# Design review: a minibinder for a Demequina DUF86 domain-containing protein

Target, a DUF86 domain-containing protein from Demequina: MTRTEAERLGDARLHLATALEYGQHAPLEQVHLDAICMRIAAGIEALNGLSPTSRHALFGASWAAMWGMRNRIAHTYARVEREVVVATLRDDTPPLVAALDRTLEGPRKP

Starting binder, 80 residues: MSNLEKALEIVKKLEEADELDPGELKKELKKELRELQNDEPEPVFVLPAKVDENTLVVQVFGADSEEDYTFRITRKKKKN

Structure prediction before any mutation:
């Protein structure tokens, strides 16, 4: 794994973990959802810089759906639905962070 | 057939698969959509979200958002 790829993975992990942190707020208000969306989109954008081989290894079938979420946020934010954001954060984001954590730890930790 | 039309056909086909619950539908859609996006120069985006135990929302749209489709696929809860 190159330094540039490691940096992209780290950037994505930070953004996605931050989105999860914001999602712990109760109640979730619109400002929290906007911040969550921004972080999700930023994380996925960082991952788009990875090679196709790396994306396949990390995300498999999930990448297309994640990229769809990023494009909804980036291009048609008026149609971003609250319940879709909550579902994405709850169901899809934690496994993604876990996969990034495993990859950033590499084959062995010192 | 356009990438959008291909994506819509996939969603409609899987919507008719009554035996699949929302989680299974989402998984199967991800598999079919991955291949569509990887092979096509024209962007189409498909976003499936399990919004509750019985409901999968699937959004299908292009980059310009002139064609934008939402499917709300509801299934009955399985017995335990």
């Amino acid at each position: 794994m190159t330094r540039t790829e490691a940096e992209r993975l780290g950037d994505a992990r930070l953004h996605l973990a931050t989105a999860l942190e914001y999602g712990q707020h109760a109640p979730l208000e619109q400002v929290h959802l906007d911040a969550i969306c921004m972080r999700i989109a930023a994380g996925i954008e960082a991952l788009n810089g990875l090679s196709p081989t790396s994306r396949h290894a990390l995300f498999g079938a999930s990448w297309a759906a994640m990229w769809g979420m990023r494009n909804r946020i980036a291009h048609t934010y008026a149609r971003v639905e609250r319940e879709v954001v909550v579902a994405t954060l709850r169901d899809d984001t934690p496994p993604l962070v876990a996969a990034l954590d495993r990859t950033l730890e590499g084959p062995r930790k010192p | 057939m356009s990438n959008l039309e291909k994506a819509l056909e996939i969603v409609k086909k899987l919507e008719e698969a009554d035996e699949l619950d929302p989680g299974e539908l989402k998984k199967e859609l991800k598999k079919e959509l991955r291949e569509l996006q990887n092979d096509e120069p024209e962007p189409v985006f498909v976003l499936p979200a399990k919004v509750d135990e019985n409901t999968l929302v699937v959004q299908v749209f292009g980059a310009d958002s002139e064609e934008d489709y939402t499917f709300r696929i509801t299934r009955k809860k399985k017995k335990n």

The site was mostly helical, running from target A61 to D92, with a nonpolar patch around G68, M69 and V84 flanked by charged R72, R79, E81, E83 and D92. The binder met it with its second helix, three strands and a loop. Nothing here was made or tested; all structures and binding effects were predicted.

## 1. K30W and Q59D

Binder K30 hydrogen-bonded to target S62, while binder Q59 grazed target R72, R79 and E81. Should these replacements be adopted, the target would be held far more weakly, by prediction. No reliable pose emerged. Tryptophan may have been too bulky beside target S62, or aspartate repelled by target E81.

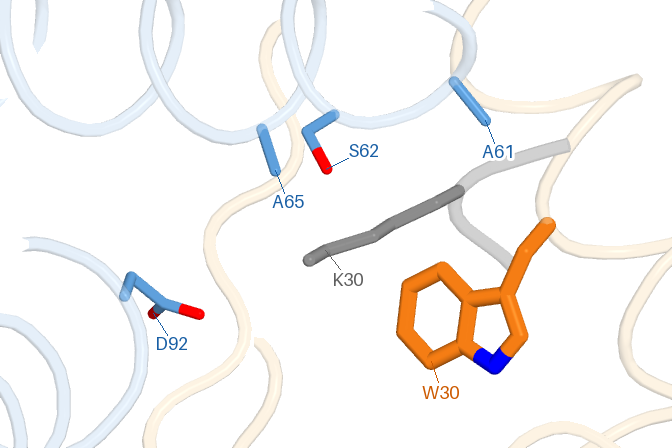
K30W overlaid on the earlier pose near target A61, S62 and D92, with the old side chain gray, the new orange and target residues blue. Throughout, dashed lines are the polar contacts of just the one model drawn; the text counts only contacts that most of the models share.

## 2. F61L and D68N

Binder F61 lay against target G68 and R72, and binder D68 formed salt bridges with target R72 and R79. Predicted affinity worsened sharply. Leucine reached only target R72, asparagine traded the bridges for one hydrogen bond, and binder F45 lost target N71. Reduced aromatic cover, lost charge or both may have been responsible.

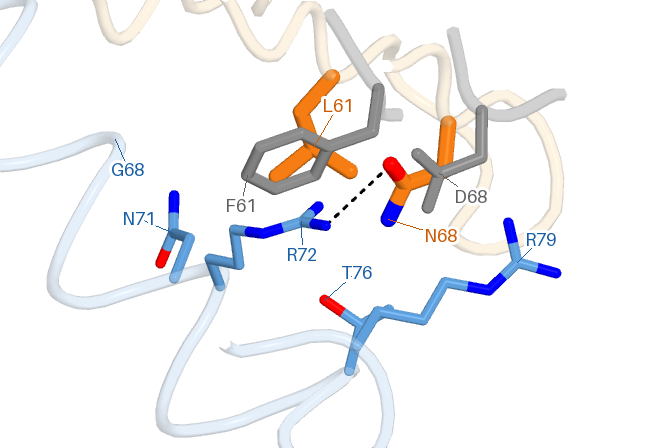
F61L and D68N with target G68, N71, R72 and R79.

## 3. Q37E and Q59L

Binder Q37 rested on target A64, and Q59 lay at the site's charged edge. With both replacements in place, modelled binding fell steeply, leaving no dependable pose. A charge against alanine and a hydrocarbon among charges were both plausible mismatches.

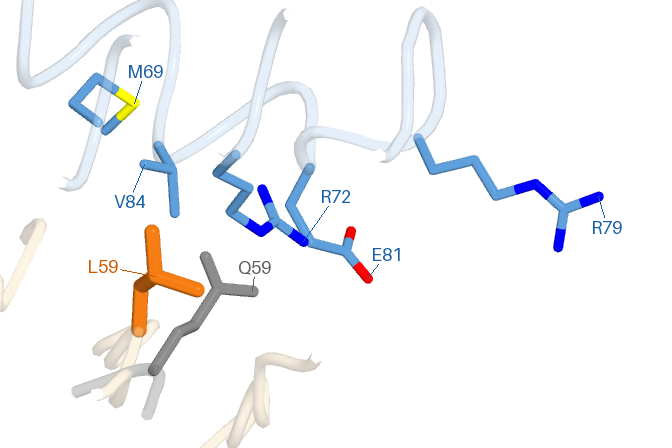
Q59L with target R72, R79, E81 and V84.

## 4. K31D, F45L, Q59M and A63L

Binder F45 covered target W67, G68 and N71; Q59 touched the target lightly, and K31 and A63 made no lasting contact. This mutant was predicted to bind far more loosely and could not be placed with confidence. Losing the phenylalanine ring was a likely cause, though the replacements could not be separated.

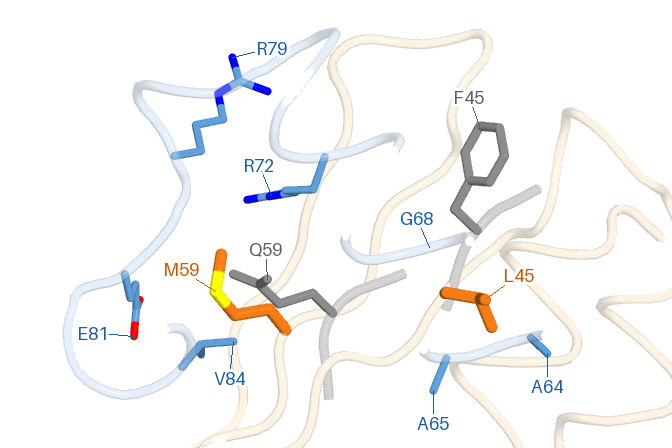
F45L and Q59M with target A65, G68, R72 and E81.

## 5. K30Q, Q37W, A63H and D68Q

Binder K30 met target S62, Q37 met target A64, D68 paired with both target arginines, and A63 was free. The calculation suggested poorer binding. Binder Q30 moved to target A61, W37 found no steady partner, and H63 only brushed target N71. Binder Q68 hydrogen-bonded to target R72 without the salt bridges, so the gains probably failed to cover the losses.

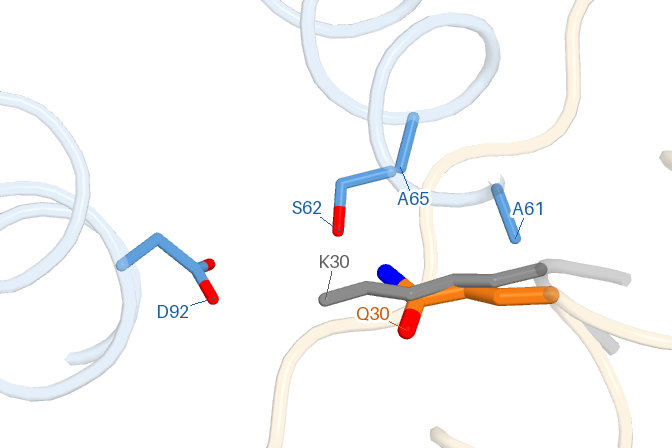
K30Q with target A61, S62 and D92.

## 6. V46E and L47E

Binder V46 skimmed target A65, while L47 sat on target M69 and V84. The prediction was that this mutant would hold the target far more weakly, and its pose was unresolved. Carboxylates are costly to strip of water, and this nonpolar patch probably offered little in return.

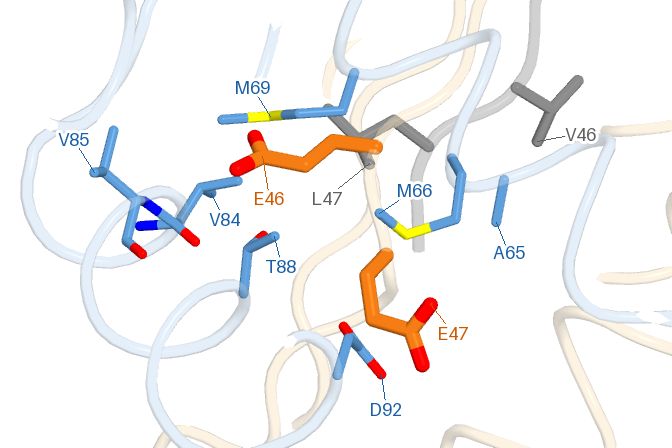
L47E and V46E overlaid on the earlier pose near target A65, M69 and V84.

## 7. R34V, F45L, K50L and T70R

Binder R34 leaned on target A61 and F45 on target W67, G68 and N71; K50 grazed target A87 and D91, and T70 grazed target E81. Computed affinity worsened. The pose shifted, putting binder L45 on target A65, G68 and R72, while V34 kept target A61. Binder R70 bridged to target E81 and the L50 backbone bonded to target R90, but binder D68 lost its bridge to target R72. The smaller leucine may have let the binder slip.

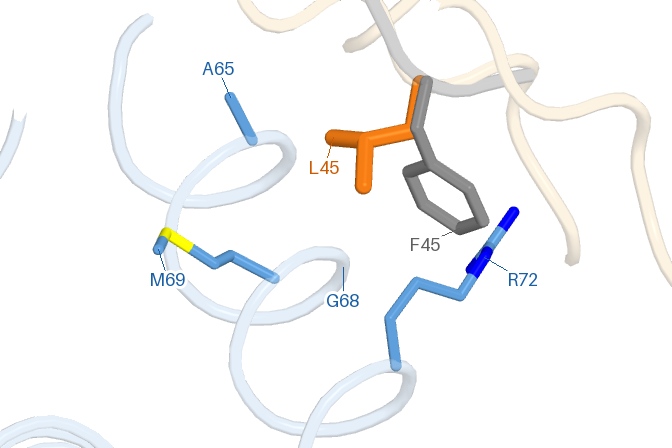
F45L, with the old binder overlaid on the new pose, near target A65, G68 and R72.

## 8. L47V and D68S

Binder L47 contacted target M69 and V84, and D68 engaged target R72 and R79. With this pair in place, predicted binding fell. Valine kept both partners, but serine formed neither bridge, and in a shifted pose binder F45 left target W67 and N71. The short serine looked the likelier culprit.

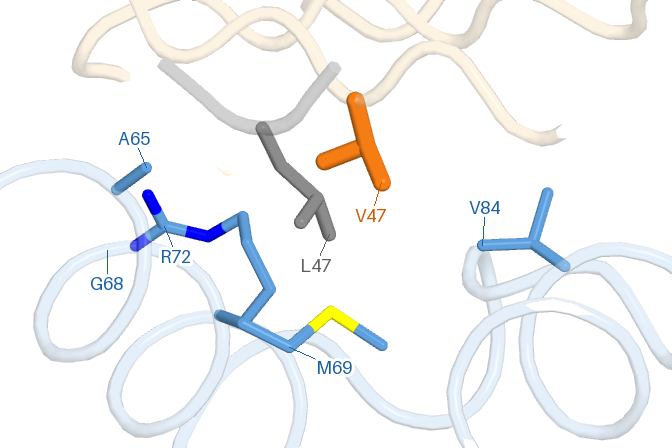
L47V with target G68, M69 and V84.

## 9. F45K and D68Q

Binder F45 spanned target W67, G68 and N71, and D68 held the two target arginines. The modelled mutant bound far more loosely, with no trustworthy pose. Lysine presumably could not match a flat ring over glycine, and the loop had lost its charge too.

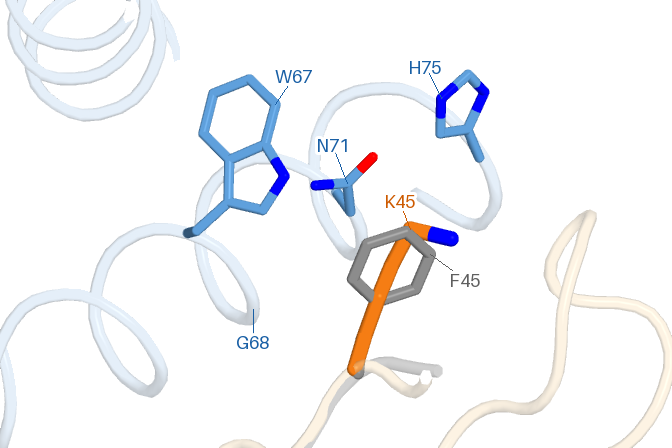
F45K overlaid on the earlier pose near target W67, G68 and N71.

## 10. K26N, R34E, A49G and A63L

Binder K26 bridged to target D92, R34 touched target A61, A49 touched target V84, and A63 had no partner. The calculation suggested essentially unchanged binding, so the working design stayed. The bridge vanished and binder G49 made only faint contact, but E34 kept target A61, L63 reached target H75, and V57 met target V84. Gains and losses may have cancelled.

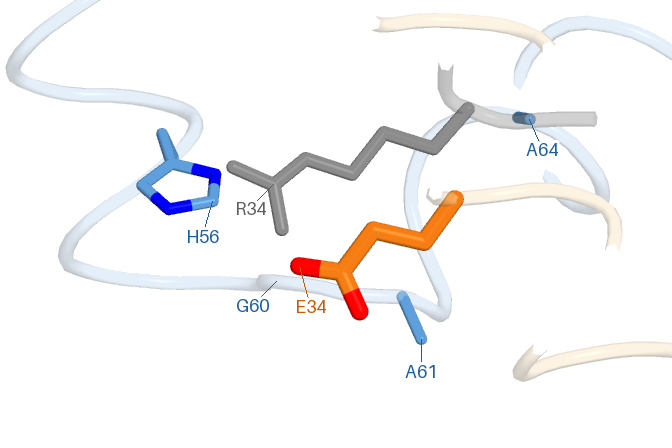
R34E with target G60, A61 and A64.

## 11. A49L and D68W

Binder A49 fitted against target V84, and D68 paired with target R72 and R79. Should both be enlarged this way, the predicted hold on the target would be far weaker. No credible pose was found, possibly because of crowding at either position, compounded by the lost salt bridges.

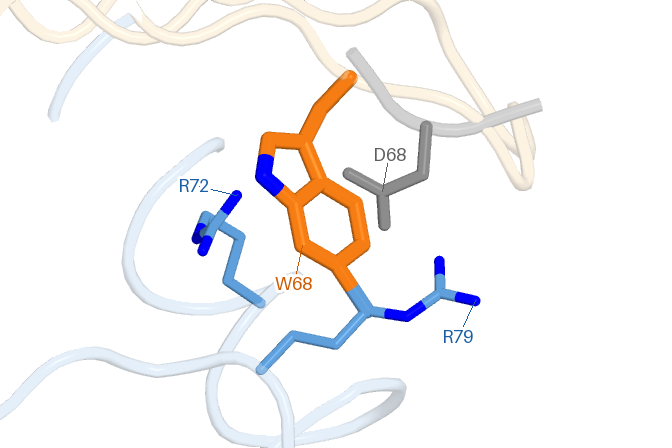
D68W with target R72 and R79.

## 12. R34Q, L47F, Q59A and D68A

Binder R34 contacted target A61, L47 the nonpolar patch, D68 the target arginines and Q59, faintly, the charged edge. Predicted affinity worsened greatly, and the pose was uncertain. Phenylalanine may have overfilled the space by target M69, while the alanines removed polar groups facing the arginines.

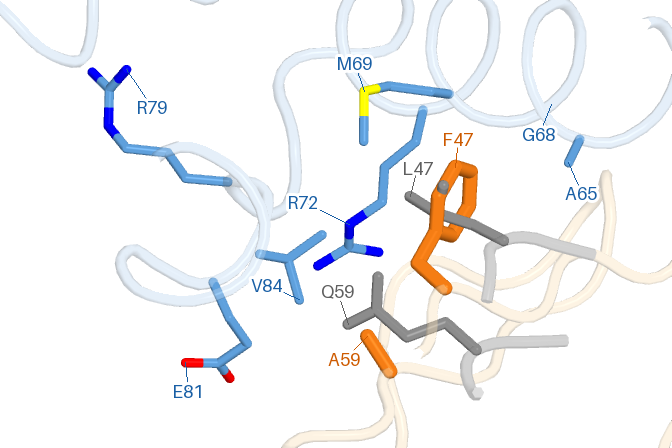
L47F and Q59A with target M69, R72, R79 and V84.

## 13. K30R and Q59E

Binder K30 bonded to target S62, and Q59 lay loosely beside target R72. With these replacements, computed binding stayed about level, and neither was kept. Binder R30 bridged to target D92 and E59 to target R72, while binder L47 lost target V84. Exposed salt bridges compete with water, which may explain the lack of gain.

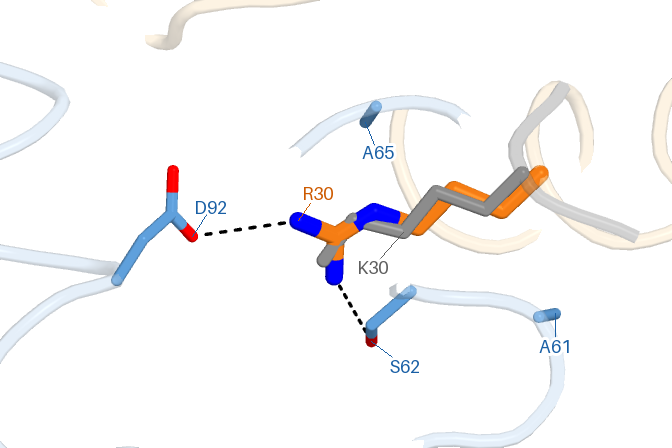
K30R with target S62 and D92.

## 14. V51T and V57I

Binder V51 rested on target E83 and V84, which V57 only skimmed. This mutant was expected to bind much as before and was not retained. Threonine kept only target E83, while the larger isoleucine reached both, apparently passing the packing from one strand to the next.

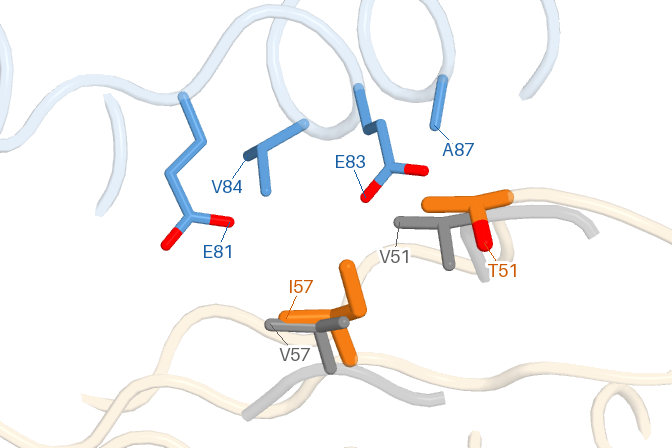
V51T and V57I with target E83 and V84.

## 15. R34Q and D68N

Binder R34 lay on target A61, and D68 bridged to target R72 and R79. The calculation suggested roughly unchanged binding, and the working design stood. Glutamine added a hydrogen bond to the target A61 backbone; asparagine bonded to target R72 and still touched R79. The loop's charge was thus dispensable in this pairing, casting more suspicion on F61L in mutant 2.

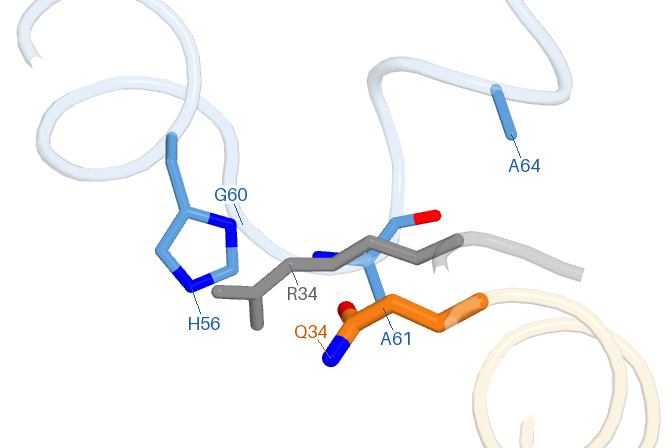
R34Q with target G60, A61 and A64.

## 16. Q37M and L47V

Binder Q37 touched target A64, and L47 touched target M69 and V84. The prediction was that this mutant would hold the target more tightly, and it became the working design. Binder V47 settled on target G68 and M69, and V57 picked up target V84. Methionine had no steady contact, so the contacts did not fully explain the gain. The result did point toward D68S as the liability in mutant 8.

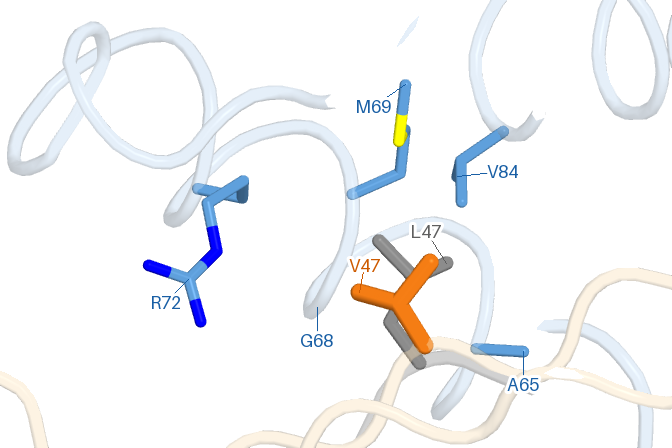
L47V with target G68, M69 and V84.

## 17. E9K and K50M

Binder E9 had no regular target contact, and K50 grazed target A87 and D91. Predicted affinity improved, and both replacements were carried forward. Binder K9 remained off the interface, while the M50 backbone hydrogen-bonded to target R90. Removing a positive charge near that arginine may have helped, although L50 had made the same bond in the weaker mutant 7.

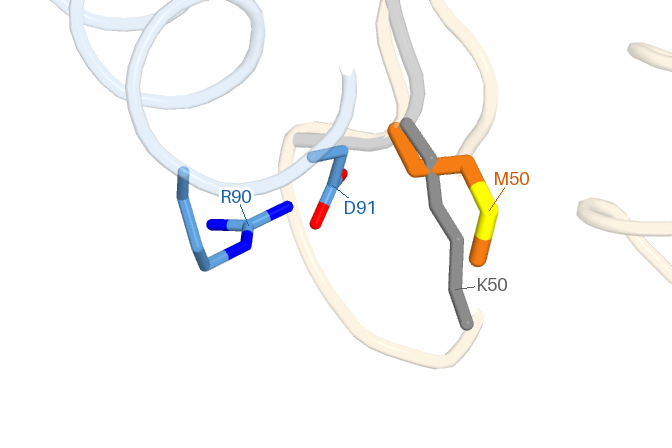
K50M with target R90 and D91.

## 18. L33A, R34A, P48L and A49G

Binder L33 brushed target A64, while R34, P48 and A49 rested on target A61, A65 and V84, respectively. With all four replacements in place, modelled binding rose, giving a new working design. Binder A34 kept target A61, and the other three touched only lightly. However, binder M37 now lay against target W63 and W67, and V51 regained target V84. Trimming the helix may have let methionine settle in, though no replacement was isolated.

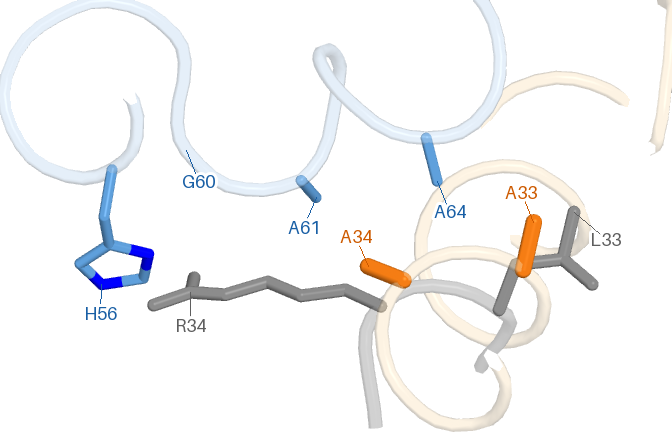
R34A and L33A with target G60, A61 and A64.

## 19. L8I and K27E

Neither binder L8 nor K27 had a persistent target contact. The mutant was predicted to bind about as before and was not adopted. Both new side chains also stayed off the interface, consistent with the lack of effect.

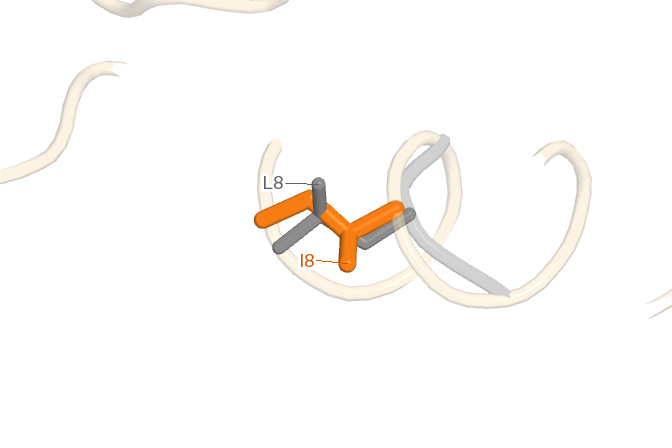
L8I, with no target residue close enough to draw.

## The best design and what the target wants

Mutant 18 was the best overall, carrying E9K, L33A, R34A, Q37M, L47V, P48L, A49G and K50M. It had a confidently modelled interface and was predicted to bind far better than the start.

Final sequence: MSNLEKALKIVKKLEEADELDPGELKKELKKEAAELMNDEPEPVFVVLGMVDENTLVVQVFGADSEEDYTFRITRKKKKN

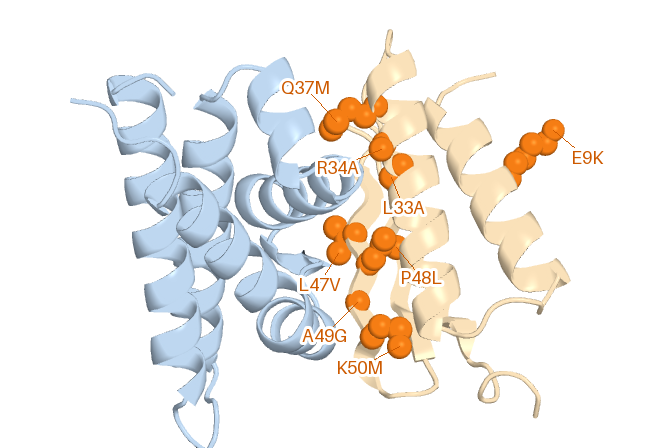
The final complex, with the target pale blue, the binder pale orange and side chains that differ from the start as orange spheres.

The predictions favored a nonpolar center, with binder F45 over target W67, G68 and N71, and binder F61 against target N71 and R72. Around these rings, they favored methionine at binder 37 for target W63, A64 and W67, valine at 47 for target G68 and M69, and valines at 51 and 57 for target V84. Small residues suited binder 33, 34 and 49.

At the rim, the favored design paired binder K26 and K30 with target D92, binder D68 with target R72 and R79, and binder R72 with target E81. Binder Q59 bonded to the target R79 backbone. Asparagine at 68 and glutamate at 59 were each tolerated in one pairing, but new salt bridges did not ensure a predicted gain.

The predictions argued against losing either aromatic ring, placing acids at binder 37, 46 or 47, adding bulk at 30, 47 or 49, and making 59 or 68 nonpolar. Every mutant combined replacements, so these preferences remained inferences.